Engineer: The target is a bacterial EthD family reductase, with this sequence: MYKVIFMLKFRKDITPDYARKEWLGSHGALALTIPGLRRYVQNHWMAPAEGHEQVYDGSLELFFDSEEAFKTSFASPEGTAMLKDDLRLFDRSMTPAYVGGVVEEHVMLEGNIHAGTKEVYV

The starting minibinder is: MNSKDVVDLLDKFIEENEDKLSEEVKDEINKFAEEILSSPLSPQELMQKPMSFYEKMAEKYKDSPEFPLLVPLNVEFMLLFSRSQ

Backbone model:
């Protein structure tokens, strides 16, 4: 399994609310069309710790079968369309950060996400 | 990773795509390679400057037939930085 992690900064000339809506919406829909994508996770960083400046607005995790699958995916017509749309939302000129490699995931705790979880019925 | 690694990547990219790249794009890549060599760069600068260059080029050529050629360059920068971890 090959994992790619991006650190993401929104463009300064758009609002964070607009950027988050578009990232989840039309941009996310484009990202889901790229070939060979096995898992896709958007991490939205909603607020900095008290007294700290927020450097990044989020992070992104993508999973492929291999490094070659990742390269092929991003070079595809769908990958090109996604990366073109990237320019609309993200400023990667300041502090782009990225890690990619072959991974073996270990879930050390299955999670307790239902503790304190609130269901909302409309 | 050092400045030579970045410049070698750029030189290889031009060599592999010479017949597909316009003279304008090749000139911009060569000018960027000169910038990388013009002064000592921190490890952070060696990661940041190539991505900033890619973003500038991608924005300039986003509606051009050349945009798909720039995507592999972005991917090669990302791979270079990953291997230097």
């Amino acid at each position: 399994m090959y994992k790619v992690i991006f650190m993401l900064k929104f463009r300064k000339d758009i609002t964070p609310d607009y950027a988050r809506k578009e990232w989840l919406g039309s941009h996310g829909a484009l990202a889901l069309t790229i070939p060979g994508l096995r898992r896709y996770v958007q991490n939205h960083w909603m607020a900095p710790a008290e007294g700290h400046e927020q450097v990044y607005d989020g992070s992104l995790e993508l999973f492929f079968d291999s490094e070659e699958a990742f390269k092929t995916s991003f070079a595809s017509p769908e990958g090109t369309a996604m990366l073109k749309d990237d320019l609309r939302l993200f400023d990667r000129s300041m502090t782009p950060a990225y890690v990619g490699g072959v991974v073996e995931e270990h879930v050390m705790l299955e999670g307790n996400i239902h503790a304190g979880t609130k269901e909302v019925y409309v | 990773m050092n400045s030579k690694d970045v410049v070698d990547l750029l030189d290889k990219f031009i060599e592999e795509n010479e017949d597909k790249l316009s003279e304008e794009v090749k000139d911009e890549i060569n000018k960027f390679a000169e910038e990388i060599l013009s002064s000592p760069l921190s490890p952070q600068e060696l990661m940041q400057k190539p991505m900033s260059f890619y973003e500038k080029m991608a924005e300039k050529y986003k509606d051009s037939p050349e945009f798909p050629l720039l995507v592999p360059l972005n991917v090669e920068f990302m791979l270079l930085f990953s291997r230097s971890q």

Analyst: Every structure and outcome here is a computed prediction, not a laboratory measurement.

Engineer: Would A58W, in the binder's helix 3, be considered an affinity-maturing change?

Analyst: No, it erodes predicted affinity. The small alanine rests against target L87, while the tryptophan variant has no reliable binding pose. The large ring may not fit where a methyl group does. The starting design remains the incumbent, the best so far.

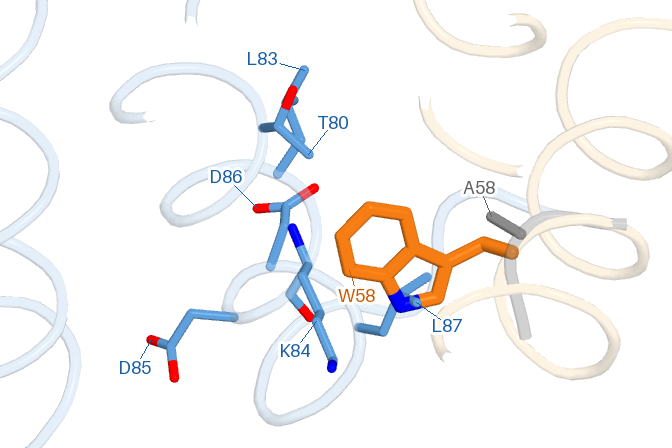
Binder A58W is overlaid on the incumbent's pose near target L83, K84 and L87, with the old side chain gray, the new one orange and target residues blue. These views use one predicted model apiece and draw its polar contacts as dashes; the description keeps to bonds found in a majority of the models.

Engineer: Would S52V in helix 3, with V75A in helix 4, hurt how this binder sticks?

Analyst: Yes, it's predicted to hurt. Binder S52 only grazes target S93, whereas V75 lies against target F70 and F74. The variant cannot be placed confidently. Shrinking the valine plausibly uncovers those rings, but this step doesn't separate the substitutions.

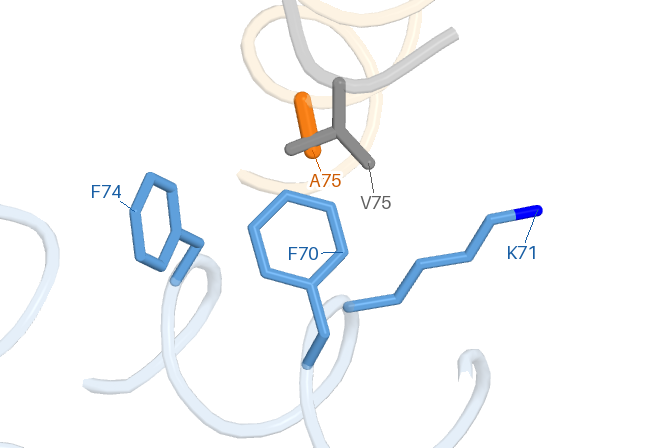
Binder V75A is shown with target F70, K71 and F74.

Engineer: Do M51G and E55K, both in helix 3, improve binding?

Analyst: No, they make predicted binding worse. Binder M51 touches target P96, and E55 hydrogen-bonds to the backbone of target R92 and S93. Lysine might seem a better neighbor for the target's acidic D91, yet no dependable pose emerges. Losing those bonds could matter, as could glycine's missing side chain and tendency to loosen helices.

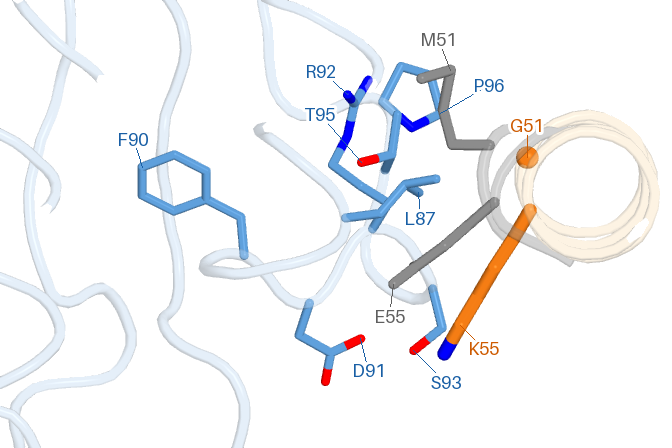
Binder E55K and M51G are shown with target D91, R92, S93 and P96.

Engineer: Would L79R, in helix 4, mature affinity?

Analyst: No, affinity is expected to fall. The leucine packs against target E67 and K71, and the arginine variant's placement is uncertain. Charged residues have nonpolar stems too, which may suit a hydrocarbon partner better than a long, positive one.

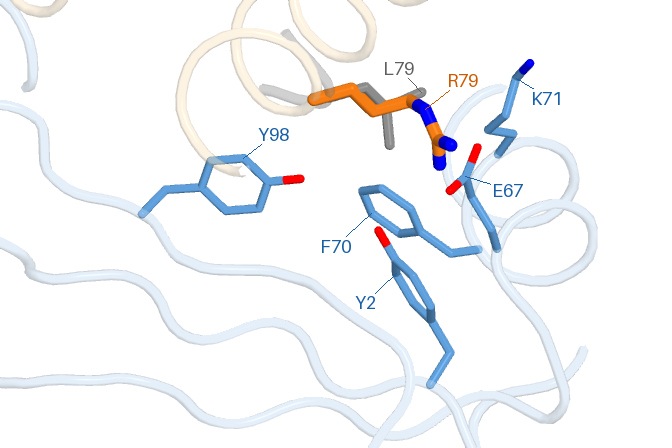
Binder L79R is overlaid on the incumbent's pose near target E67, F70 and K71.

Engineer: Would E55N in helix 3, with K62L in the following loop, hurt binding?

Analyst: Yes, the prediction is weaker binding. Binder K62 contacts target K84 and L87, with a backbone hydrogen bond to K84. Asparagine at 55 may be too short to reach the target backbone as glutamate does, but without a trustworthy pose, neither substitution can be singled out.

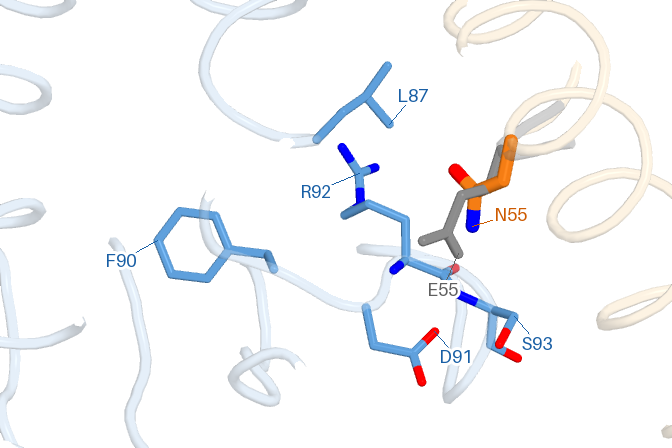
Binder E55N is shown with target D91, R92 and S93.

Engineer: Do Q48R in helix 3 and V75E in helix 4 improve binding?

Analyst: No, modelled binding worsens. Binder Q48 hydrogen-bonds to the backbone of target S93 and M94, and V75 covers target F70 and F74. The new contacts are unresolved. Burying a carboxylate against aromatic rings is probably costly, and arginine may not reproduce the glutamine's bonds.

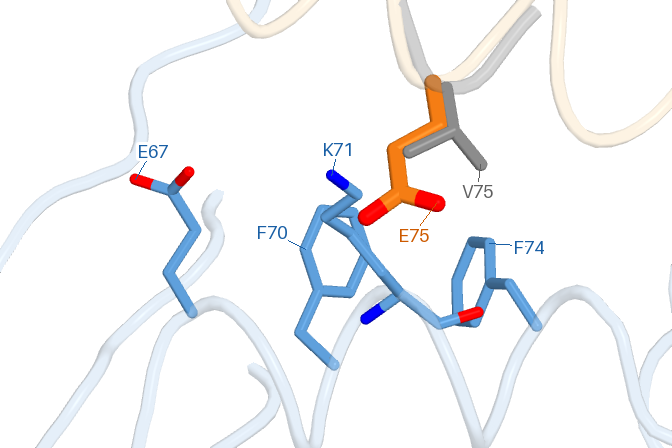
Binder V75E is overlaid on the incumbent's pose near target F70, K71 and F74.

Engineer: Would P68R, in helix 4, count as affinity-maturing?

Analyst: No, it lowers computed affinity. The proline sits against target T80, and with arginine the binder has no well-defined position. A compact, rigid ring may suit this spot better than a flexible, charged chain.

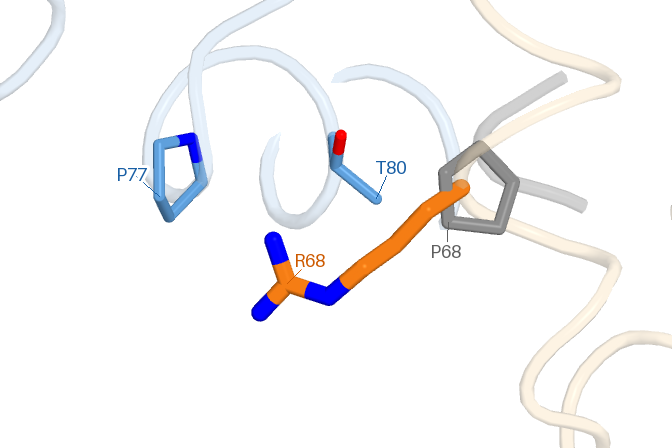
Binder P68R is shown with target P77 and T80.

Engineer: Would Q48L in helix 3 and E76P in helix 4 hurt the binder's grip?

Analyst: Yes, they're predicted to hurt. Leucine's side chain cannot make the glutamine's hydrogen bonds, and proline cannot form binder E76's salt bridge with target K71. Proline may also distort the helix. No convincing complex is available to distinguish these explanations.

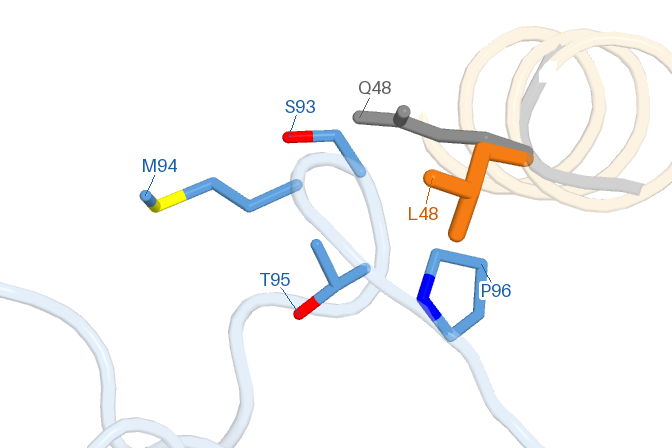
Binder Q48L is overlaid on the incumbent's pose near target S93 and M94.

Engineer: Do M51F in helix 3 and M78Y in helix 4 improve binding?

Analyst: No, binding is expected to worsen. Binder M51 meets target P96, and M78 nestles against target F6 and F70. The variant's pose is unreliable. Rigid aromatic rings may be too bulky for one or both spaces that the flexible methionines fill.

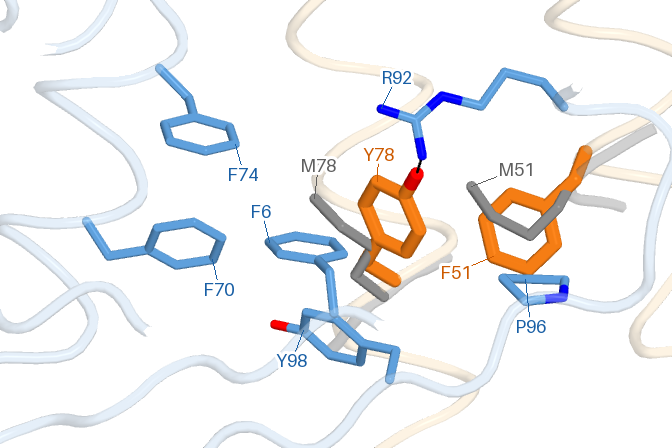
Binder M78Y and M51F are shown with target F6, F70 and P96.

Engineer: Would K62R in the loop, with E76M in helix 4, mature affinity?

Analyst: No, the pair erodes predicted affinity. Arginine preserves the charge of binder K62, which lies beside target K84 and L87, but methionine removes the charge that pairs with target K71. That loss is a plausible cause, though the substitutions come together and their contacts are uncertain.

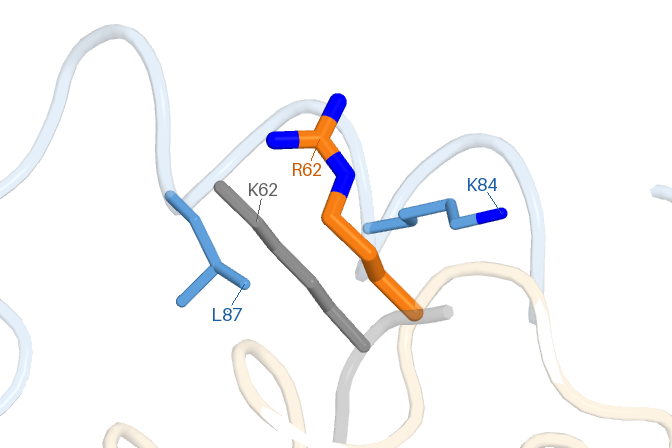
Binder K62R is shown with target K84 and L87.

Engineer: Would V71K and L79R, both in helix 4, hurt binding?

Analyst: Yes, they're expected to hurt. Binder V71 touches target L83, an unpromising partner for a charge, and L79R already fares worse alone. With no credible pose, the lysine's share is unknown. The starting design is still the incumbent.

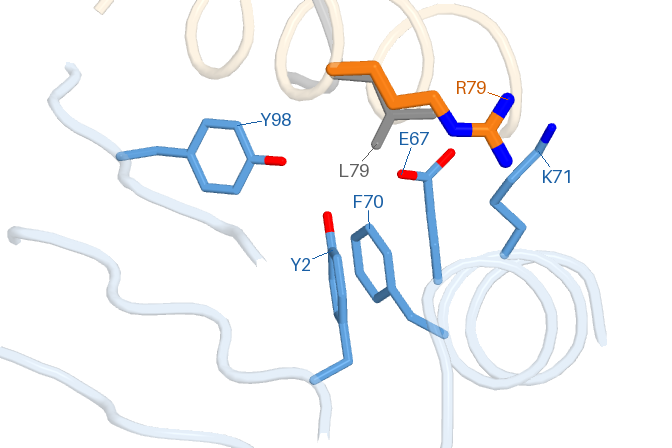
Binder L79R is laid onto the incumbent's pose beside target E67, F70 and K71.

Engineer: Do P72A and M78I, both in helix 4, improve binding?

Analyst: Yes, predicted binding improves. Binder I78 keeps the methionine's contacts with target F6 and F70, while position 72 has no consistent target contact before or after. Elsewhere, binder E59 gains a salt bridge with target R11, binder F67 reaches target L83, and binder L79 reaches target F70. Binder K62 loses its backbone hydrogen bond to target K84.

Removing proline may regularize the helix, or isoleucine may fit more snugly. Both substitutions carry forward in the new incumbent.

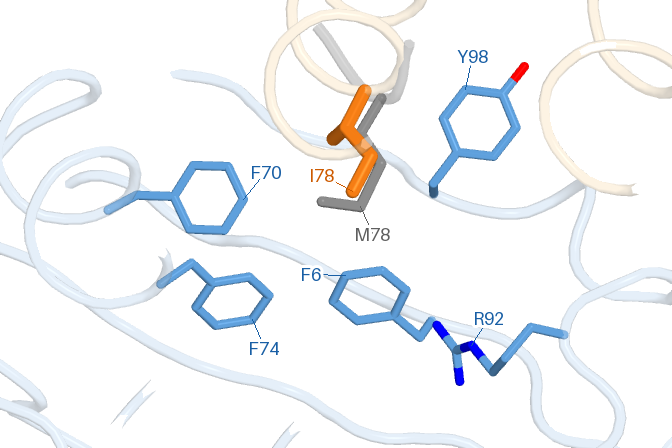
Binder M78I is shown with target F6, F70 and F74.

Engineer: Would F67L, in helix 4, be an affinity-maturing change?

Analyst: No, predicted affinity drops sharply. The phenylalanine spans target T80, L83, K84 and L87, and the leucine variant cannot be positioned reliably. Hydrophobicity alone seems insufficient here, and the ring's breadth probably matters.

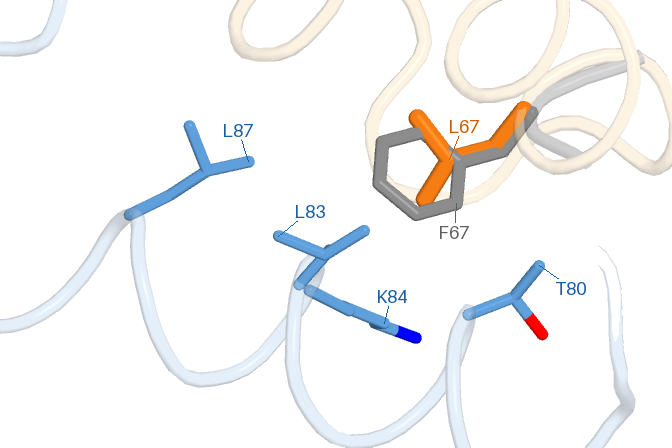
Binder F67L is overlaid on the incumbent's pose near target T80, L83, K84 and L87.

Engineer: Would S82A, near the end of helix 4, hurt how the binder sticks?

Analyst: Yes, it's predicted to hurt badly. The serine touches target G100 and hydrogen-bonds to its backbone. Alanine lacks the hydroxyl, which may explain the loss, although the variant's own contacts are unresolved.

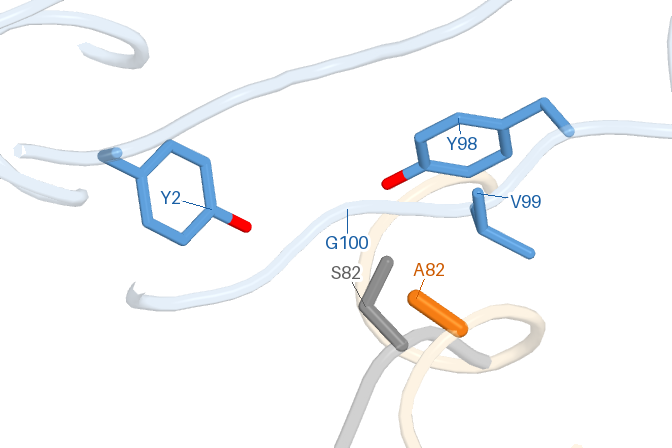
Binder S82A is shown with target Y2, V99 and G100.

Engineer: Do A58V in helix 3 and P68L in helix 4 improve binding?

Analyst: No, they make modelled binding far worse. Binder A58 and P68 rest on target L87 and T80, respectively, and enlarging both leaves no clear pose. Together with A58W and P68R, this suggests limited room, though it doesn't apportion the loss.

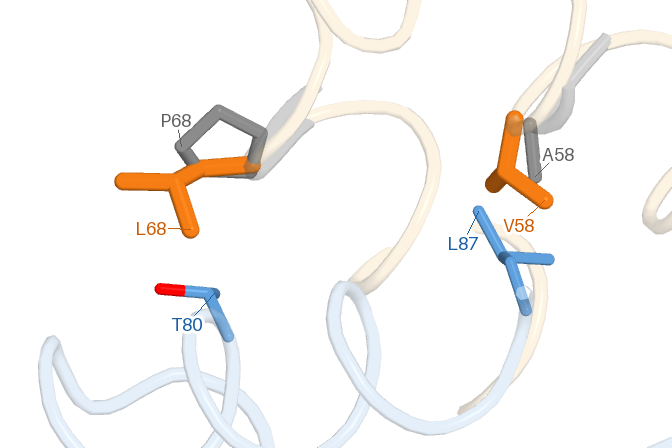
Binder P68L and A58V are overlaid on the incumbent's pose near target T80 and L87.

Engineer: Would E76D, in helix 4, mature affinity?

Analyst: No, it greatly erodes computed affinity. Both glutamate and aspartate form the salt bridge with target K71, so the contacts don't explain this result. The shorter side chain might impose a poorer geometry.

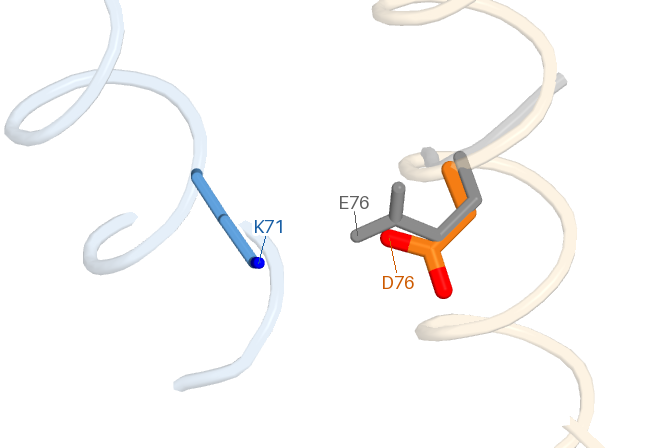
Binder E76D is shown with target K71.

Engineer: Would L79V and F81S, both in helix 4, hurt binding?

Analyst: No, they're actually predicted to help a great deal. Binder V79 retains the leucine's contacts with target E67, F70 and K71, and neither residue at 81 contacts the target consistently. Binder M51 now touches target T95 and binder V71 reaches target F74, although binder R83 comes near the like-charged target K71.

The smaller side chains may let the binder settle differently, but neither can take the credit alone. Both join the incumbent.

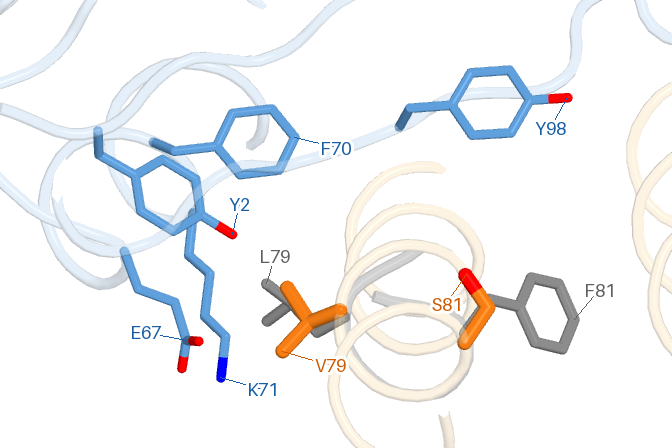
Binder L79V and F81S are shown with target E67, F70 and K71.

Engineer: Does V75A, in helix 4, improve binding as a single substitution?

Analyst: No, predicted binding is far worse. Alanine still touches target F70, K71 and F74, and binder S82 gains a hydrogen bond to target Y2. However, binder Q48 loses its bond to the backbone of target S93, and binder M51 loses contact with target S93 and T95. The valine's bulk may help seat both helices, and it stays.

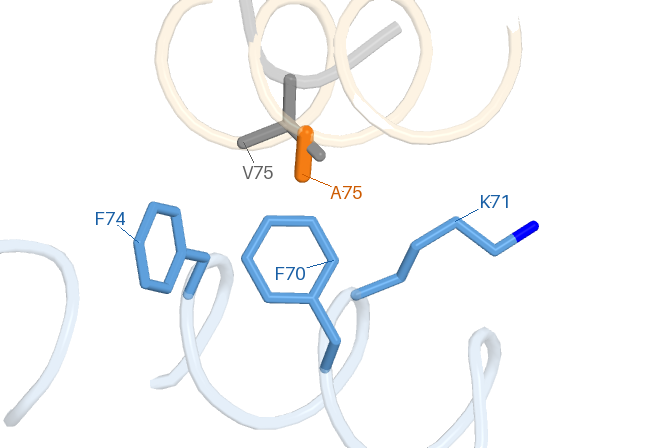
Binder V75A appears beside target F70, K71 and F74.

Engineer: Would E59L, in helix 3, be considered affinity-maturing?

Analyst: Yes, it's predicted to mature affinity. The glutamate's salt bridge with target R11 gives way to leucine packing against that arginine, and binder E55 now forms a salt bridge with it. The benefit may come from adding nonpolar contact while R11 keeps an acidic partner. The substitution is kept.

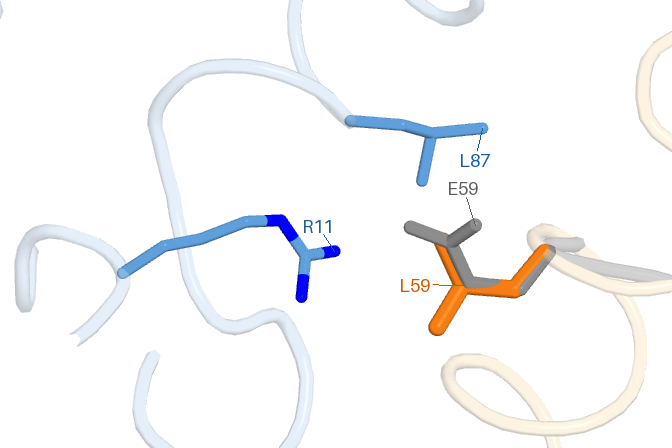
Binder E59L is shown with target R11 and L87.

Engineer: Which design is best overall?

Analyst: The incumbent carrying E59L, P72A, M78I, L79V and F81S. It has a confidently modelled interface and is predicted to bind far better than the start. Its sequence is: MNSKDVVDLLDKFIEENEDKLSEEVKDEINKFAEEILSSPLSPQELMQKPMSFYEKMALKYKDSPEFPLLVALNVEFIVLSSRSQ

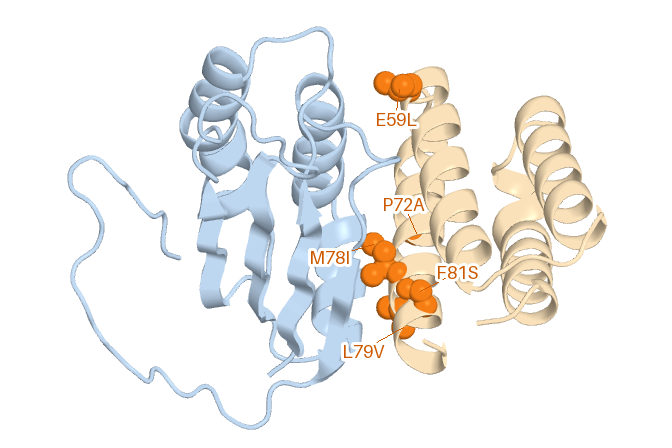
The final complex shows the target in pale blue and the binder in pale orange, with side chains that differ from the start as orange spheres.

Engineer: What does this target want from a binder?

Analyst: The predictions favor a closely fitted nonpolar face on helix 4. That means a broad ring at binder 67 across target T80, L83, K84 and L87, valines at binder 71 and 75 against target F74 and its neighbors, and aliphatic residues at binder 78 and 79 around target F70. Binder I78 and V79 arrive alongside A72 and S81, respectively, so the evidence supports them as pairs.

On helix 3, they favor alanine at 58 against target L87 and leucine at 59 against target R11, with M51 retained beside target P96. The favored polar residues are glutamate at binder 76 for target K71 and serine at binder 82, which ends up against target V99. Binder Q48 and E55 bond to the backbone of the target's R92–S93 loop, though neither is tested alone.

The predictions argue against enlarging binder 58 or 68, trimming 67, 75, 76 or 82, and putting charges on the nonpolar face. Fit appears to matter as much as chemical class, since even conservative substitutions can sharply weaken predicted binding.